# A minibinder for a bacterial HD domain-containing protein

Target, a bacterial HD domain-containing protein: MSSLNSSEIAQKPQRTQPCVKYAQTNIQLFNQLYSDGYSGTELSCVFNAYQLAATLYTGCFRASGKPFIAHLVGTASILSSLHTPVEVVAAGLLHAAYLSGDFGDNKKGITEVKRQNLISVVGGKVEGYITRYTALKWNSDTIPVIYNRLDSLDPLDHKALLIRLANELE

Starting binder: MSGKVSKREYFIYGLAILFAVLSPYFDEEPDIEEAVDEEMEILKRKGITTITREDLREFLKDFFERYGWEKFKEWVQ

Here is the predicted structure of the unmutated complex.
């Protein structure tokens, strides 16, 4: 549980575990969150996010064959292991909503209808993180620019980067 | 400059950003060699063999000189 930091997964990550040590199913994630002391209200937020993610990604798989929802759960699990705010954990579950979520409209990208759908389910704070994550371009051209500007990024950018890196580690 | 995305720059800068973003979540500043060890393990898991310990050392030294370990503590508070 805390080996990231041998002292803790994150405290002293002397070794990277090659297999799945983060949650891959909703049951695993909720057990982790409960053990980590998230409140009933916080758990409800994550549950709502999970339910929406399951709807948006029904039948989706990664190239590896892993169900896409398992990847999203793993991303949220990494974020929770750092004790990030629950809204960040929920945004981890929904981070690809605008990029590849199936809202039934055959449209990619951010639309006001999709924004309001997300807000109604998980609130404006979670949706704000998802929007910023979507806007933060992550490729070999932009990554050096981000590094050179780290100290000028605002708090939403900080959370979006955290979500991005959890996604990359998963 | 290449006609395709450089995996080397992607991973080197990505690891540097990861280190910076994670720094507020750890109390103790790691020494350079500990940080290099951890980043080499991430690269090993991803099958990346073109990045050397010296490459990582250079980028970590840049982080410590430019930003420092305490710079981003405010991100979590």

Every structure and outcome here reflects how a prediction model saw the interface; none was measured in a laboratory.

## The binder's third and fourth helices

The first candidate changed Phe59 to Leu and Phe72 to Trp, and was a poorer predicted binder than the starting design. Position 59 only grazed the target's Tyr147 either way. Phe72 had rested against the target's Leu150 and Asp151, whereas Trp found no lasting contact and the binder docked differently. The larger ring may not have fitted.

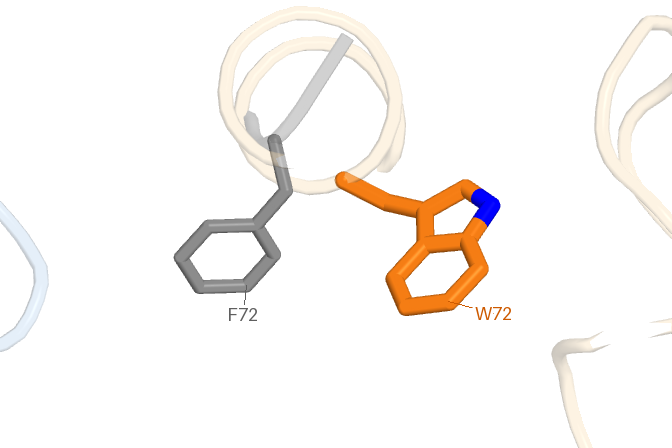
Phe72 to Trp, with the old binder overlaid on the new pose and no target residue near enough to draw; close-ups show old side chains gray, new ones orange and target residues blue. Here and below, any dashes link polar atoms that lie close in one sampled model; some don't hold up in repeat predictions, and the text doesn't count them.

Changing Gly14 to Ala and Lys71 to Arg made predicted binding stronger, and this candidate became the working design. Like glycine, Ala14 only brushed the target's Trp138, Ile143 and Leu165, but alanine generally steadies a helix. Arg71 kept lysine's packing on the target's Asp151 and added a hydrogen bond to its backbone. The binder's Val5 also gained a backbone hydrogen bond with the target's Ser140. Either replacement could have contributed.

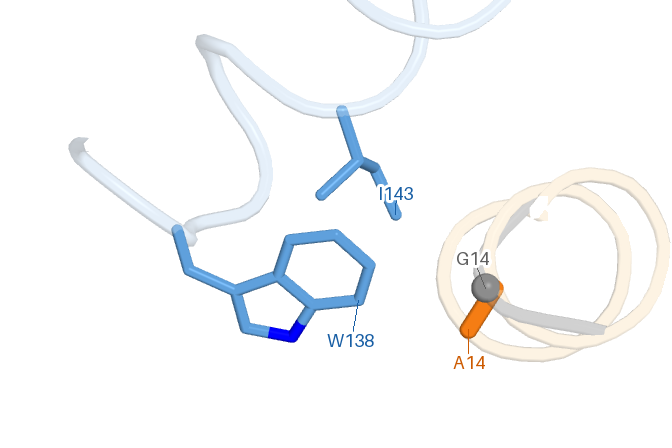
Gly14 to Ala, with the target's Trp138 and Ile143.

## The first helix and the opposite edge of the site

With Val21 to Met and Asp37 to Tyr, computed binding went down sharply. Val21, in the first helix, had nestled against the target's Leu161, Leu162 and Leu165. Methionine lost these contacts and the pose shifted, suggesting that this hydrophobic patch suited a compact side chain. Position 37 made no steady target contact in either form.

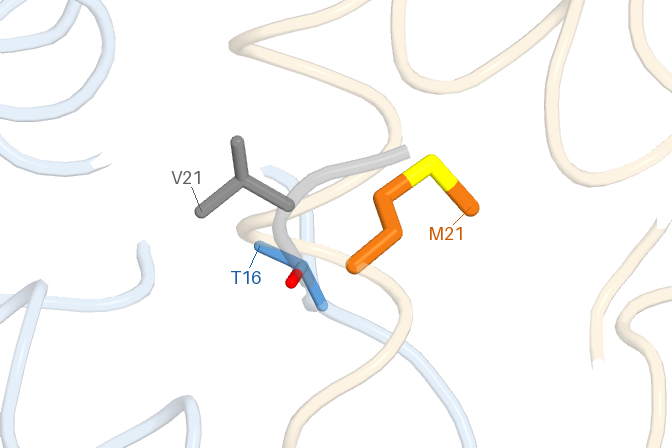
Val21 to Met, with the old binder overlaid on the new pose and the target's Thr16 drawn.

The calculation strongly disfavored Tyr13 to Ala with Leu18 to Ser. Tyr13 had covered the target's Ile143, Pro144 and Tyr147, while alanine scarcely reached Ile143. Leu18 had spanned the target's Leu165 and Leu169, and serine retained only Leu165. Both replacements removed nonpolar surface from the first helix, which probably explained the shifted pose.

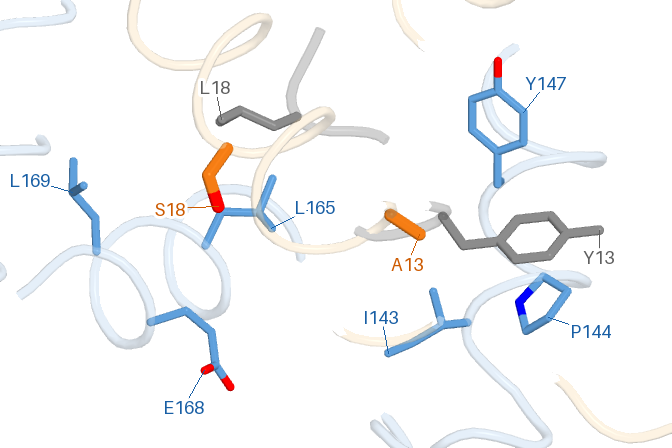
Tyr13 to Ala and Leu18 to Ser, with the target's Ile143, Pro144, Tyr147, Leu165, Glu168 and Leu169.

A candidate carrying Glu38 to Thr and Tyr67 to Asn was a much poorer predicted binder. Position 38 stayed clear of the target. Tyr67, in the third helix, had packed against the target's Tyr147, Leu150 and Asp151 while hydrogen-bonding to the backbone of Tyr147, Asn148 and Leu150. Asparagine, polar but much shorter, did neither, and the binder's nearby Phe63 and Arg66 lost hydrogen bonds too.

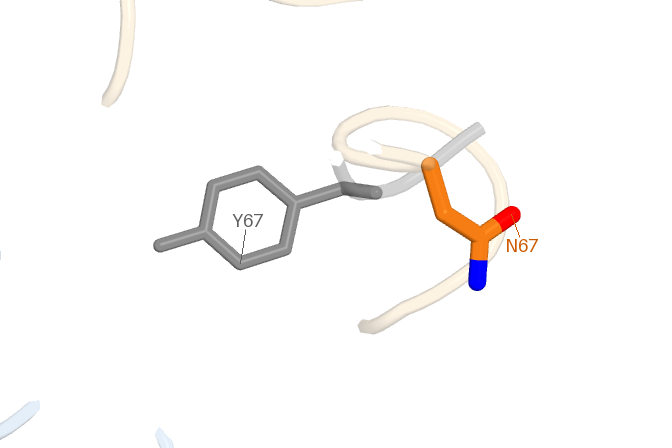
Tyr67 to Asn, with the old binder overlaid on the new pose and no target residue within drawing range.

Leu18 to Ile together with Glu34 to Leu was computed to be very unfavorable. The binder shifted, and Ile18 held neither of the target's Leu165 and Leu169. Leu34, in the second helix, merely skimmed the target's Ile9. Isoleucine is as hydrophobic as leucine but branches nearer the backbone, so shape seemed to matter at position 18.

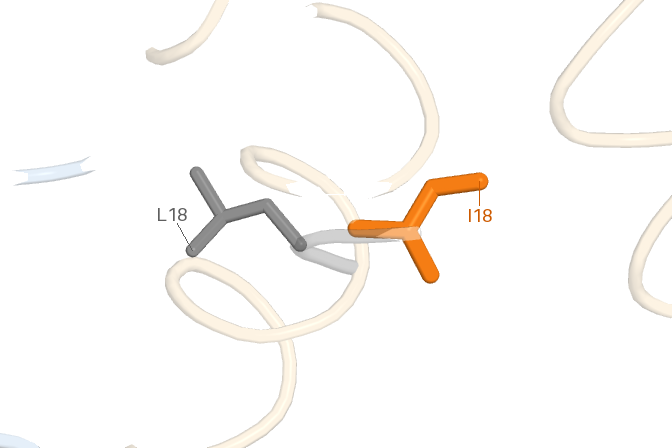
Leu18 to Ile, with the old binder overlaid on the new pose and no target residue close enough to show.

Predicted binding was weaker after Val21 to Leu and Tyr25 to Trp. Leucine, like methionine, lost valine's hold on the target's leucine patch. Tyr25 had lain against the target's Leu82, Thr84 and Leu162, but in the shifted pose tryptophan only grazed the target's Gln14. Extra bulk at either position could have displaced the helix.

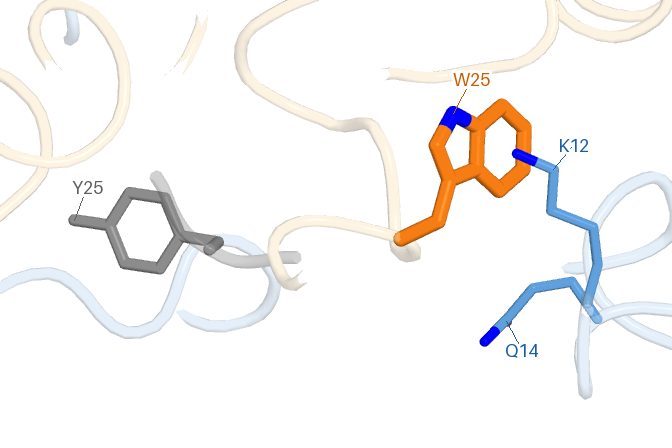
Tyr25 to Trp, with the old binder overlaid on the new pose and the target's Lys12 and Gln14 drawn.

For Leu18 to Thr and Lys46 to Asn, computed binding dropped a long way. Threonine kept the target's Leu165 but exchanged Leu169 for Arg15 as the pose moved. Lys46, in the second helix, had hydrogen-bonded to the backbone of the target's Glu168, and the shorter asparagine did not. Lost reach was a plausible problem at both positions.

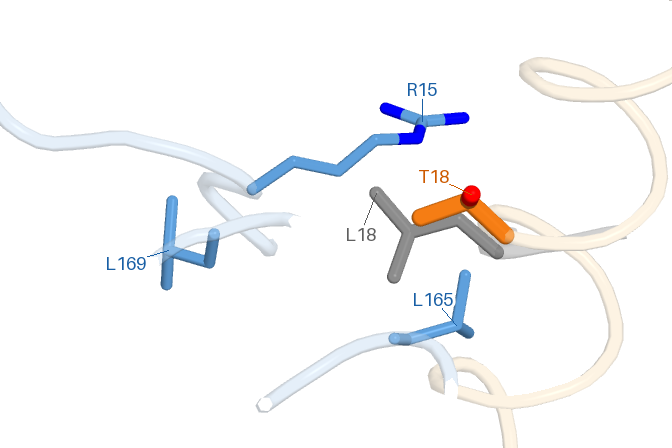
Leu18 to Thr, with the target's Arg15, Leu165 and Leu169.

Pairing Glu34 to Tyr with Tyr67 to Asn was heavily disfavored by the calculation. Neither residue at position 34 engaged the target steadily. Asn67 again gave up all of tyrosine's packing and hydrogen bonds, and the pose shifted. A similar result with a different partner replacement pointed to the loss of Tyr67 as the likely cause.

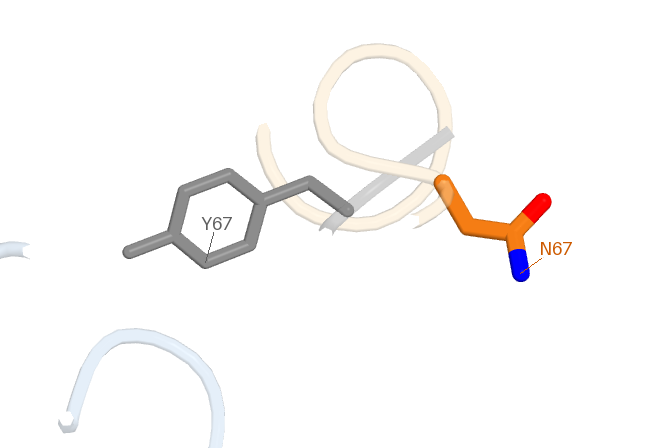
Tyr67 to Asn, with the old binder overlaid on the new pose and no target residue near enough to appear.

The candidate with Ala14 to Ile and Leu22 to Ala had far weaker predicted binding. Ile14 pressed against the target's Leu165 and Glu168, while Ala22 still touched the target's Leu82. However, the binder moved, its Ile17 leaving the target's Ile143 and its Val21 leaving Leu165. The bulkier residue at position 14 may have gained contacts at its neighbors' expense.

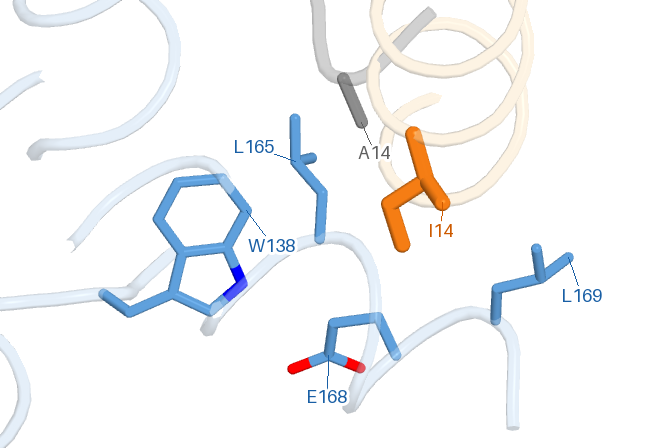
Ala14 to Ile, with the target's Trp138, Leu165, Glu168 and Leu169.

Ile17 to Tyr combined with Val21 to Ala yielded a far poorer predicted binder. Ile17 had sat among the target's Trp138, Ile143, Ile146 and Tyr147, with Val21 one helical turn along on the leucine patch. Neither new residue kept a steady contact, and the binder adopted another pose. Tyrosine may have been too large and alanine too small, though their effects could not be separated.

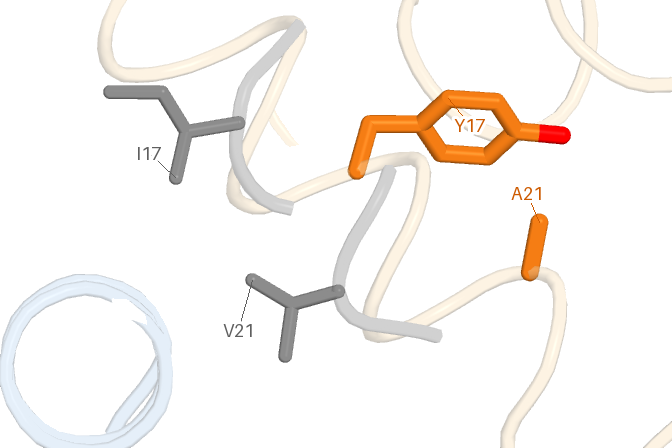
Ile17 to Tyr and Val21 to Ala, with the old binder overlaid on the new pose and no target residue close enough to draw.

## Around the target's Tyr147 and Asp151

Computed binding went up with Phe59 to Val and Arg71 to Lys, and this candidate took over as the working design. Val59 only brushed the target's Tyr147, as phenylalanine had. The restored Lys71 lost arginine's hydrogen bond and hardly met the target's Asp151, while the binder's Ala14 settled against the target's Trp138. These contacts did not clearly explain the gain, but they suggested that the Arg71 bond was dispensable.

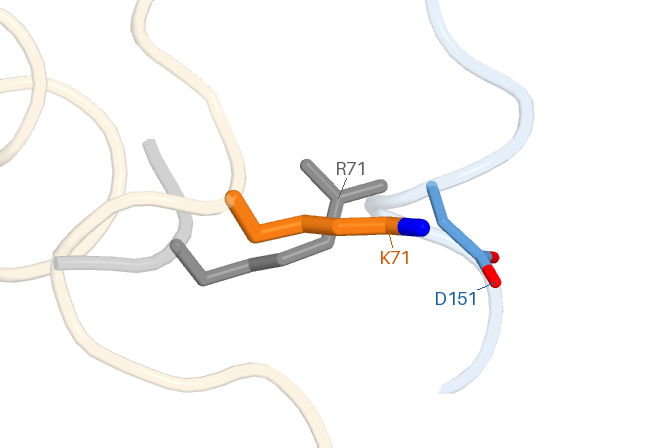
Arg71 to Lys, with the target's Asp151.

The combination of Asp62 to Leu and Phe72 to Val was computed to be highly unfavorable. The model could not place this binder reliably, so its new contacts were unknown. Leucine could not reproduce the hydrogen bond from Asp62's side chain to the target's Tyr147, and valine lacked the ring that had covered the target's Leu150 and Asp151. Either loss might have mattered.

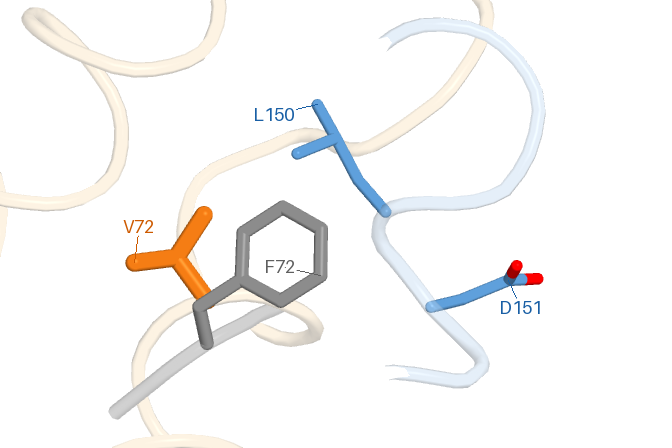
Phe72 to Val, with the variant overlaid on the earlier design's pose and the target's Leu150 and Asp151 drawn.

Lys46 to Met and Tyr67 to Trp left predicted binding much weaker. Tryptophan preserved the packing against the target's Tyr147, Leu150 and Asp151, but none of tyrosine's hydrogen bonds to the backbone. Methionine likewise lost lysine's bond to the backbone of the target's Glu168. Aromatic packing alone apparently could not make up for these polar contacts.

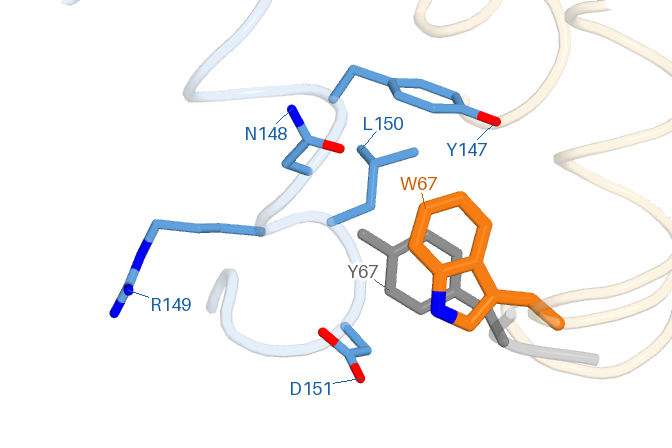
Tyr67 to Trp, with the target's Tyr147, Asn148, Arg149, Leu150 and Asp151.

## The binder's N-terminal loop and helical face

With Met1 to Gln and Lys4 to Asp, computed binding stayed about the same, and the working design was retained. Met1 had grazed the target's Asp141, and Lys4 had leaned on the target's Ser140 and Asp141. Both contacts vanished at no clear cost, suggesting that these loop side chains contributed little.

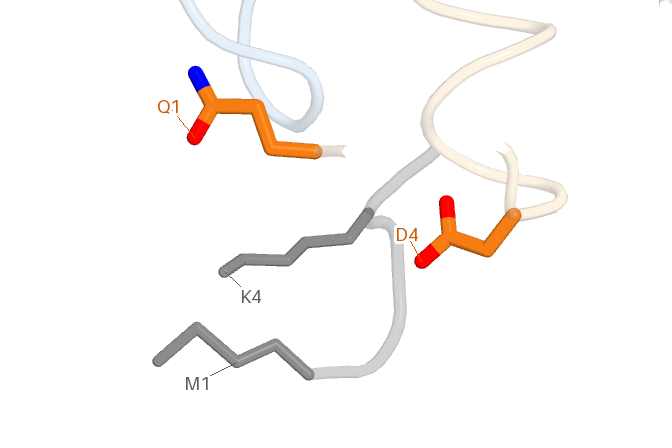
Lys4 to Asp and Met1 to Gln, with the old binder overlaid on the new pose and no target residue within drawing range.

The calculation came down strongly against Tyr10 to Leu with Tyr67 to Leu. Tyr10, early in the first helix, had hydrogen-bonded to the target's Trp138 and Glu168 and packed on Trp138 and Ile143; leucine kept only Ile143. Leu67 touched only the target's Asp151, and the pose shifted. A purely hydrophobic side chain seemed a poor substitute for a ring bearing a hydroxyl.

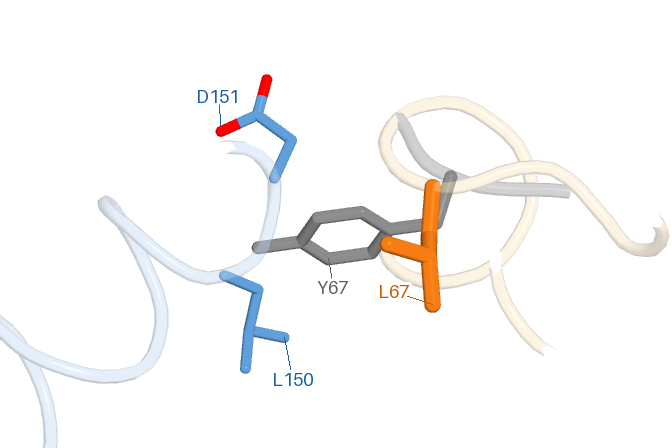
Tyr67 to Leu, with the old binder overlaid on the new pose and the target's Leu150 and Asp151 drawn.

Changing Phe63 to Tyr and Phe72 to Ala sent computed binding steeply down. Tyr63 kept phenylalanine's backbone hydrogen bond to the target's Tyr147 and its contact with Leu150, and added packing on Tyr147. Ala72 no longer reached the target's Leu150 or Asp151. That made position 72 the likelier cause, consistent with the earlier tryptophan and valine candidates.

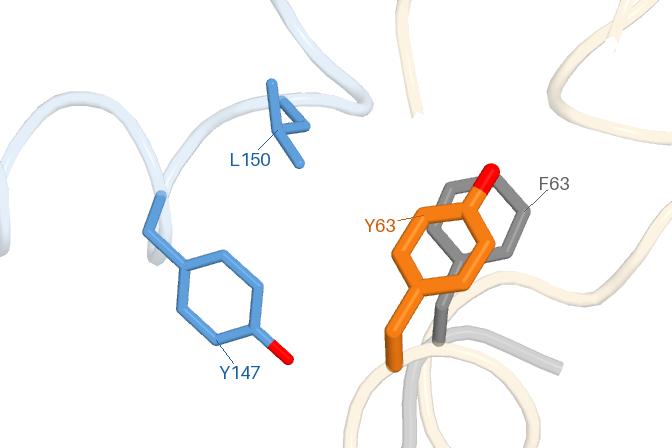
Phe63 to Tyr, with the target's Tyr147 and Leu150.

Val21 to Leu alongside Val59 to Phe produced a much poorer predicted binder. In the working design, Val21 had packed against the target's His158, Leu161, Leu162 and Leu165, and its backbone had hydrogen-bonded to His158. Leucine lost all of this as the pose shifted, although Phe59 gained packing on the target's Tyr147. Since earlier working designs had accommodated Phe59, Leu21 was the stronger suspect.

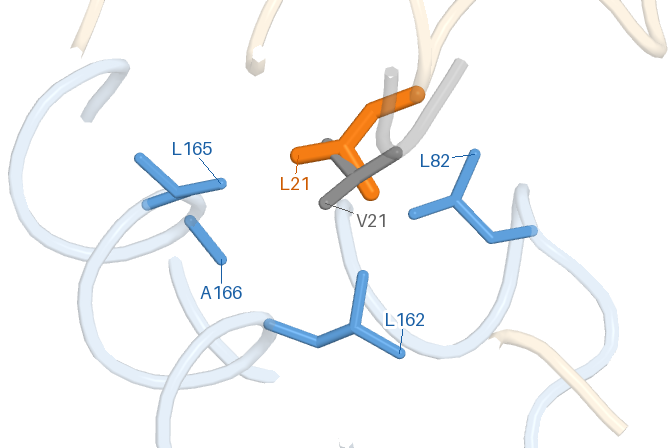
Val21 to Leu, with the old binder overlaid on the new pose and the target's Leu82, Leu162, Leu165 and Ala166 drawn.

## The complete interface

The best design overall carried Gly14 to Ala and Phe59 to Val, with position 71 back to lysine. It was a far better predicted binder than the starting design, and its interface was modelled with confidence.

Final binder: MSGKVSKREYFIYALAILFAVLSPYFDEEPDIEEAVDEEMEILKRKGITTITREDLREVLKDFFERYGWEKFKEWVQ

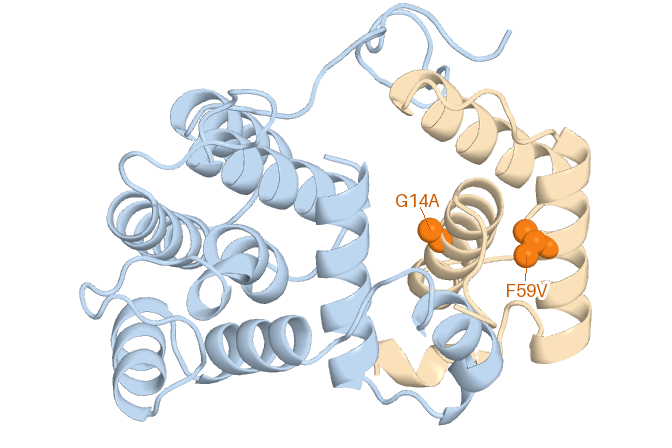
The whole final complex, with the target pale blue, the binder pale orange and side chains that differ from the start as orange spheres.

## What this target wants from a binder

The predictions favored a first helix closely fitted to the target's hydrophobic surface. Tyr10 supplied a ring and hydrogen bonds near the target's Trp138, Tyr13 covered the target's Pro144 and Tyr147, and Ile17 sat between the target's Trp138 and Leu161. Leu18 and Val21 met the target's leucines, where size and branching both appeared important. Position 14 fared best with a small alanine.

Around the target's Tyr147, Leu150 and Asp151, the predictions favored tyrosine at binder position 67, for both packing and hydrogen bonds to the target's backbone, and phenylalanine at 72. They also supported keeping the binder's Lys46 and Asp62 as hydrogen-bonding partners and valine at 59, while the side chains at 1 and 4 seemed free to vary.

Replacements always came in pairs, so these preferences remained inferences. The predictions argued most consistently against changing the binder's Leu18, Val21, Tyr67 or Phe72, even to similar residues, and against added bulk that gained a local contact while moving the rest of the binder.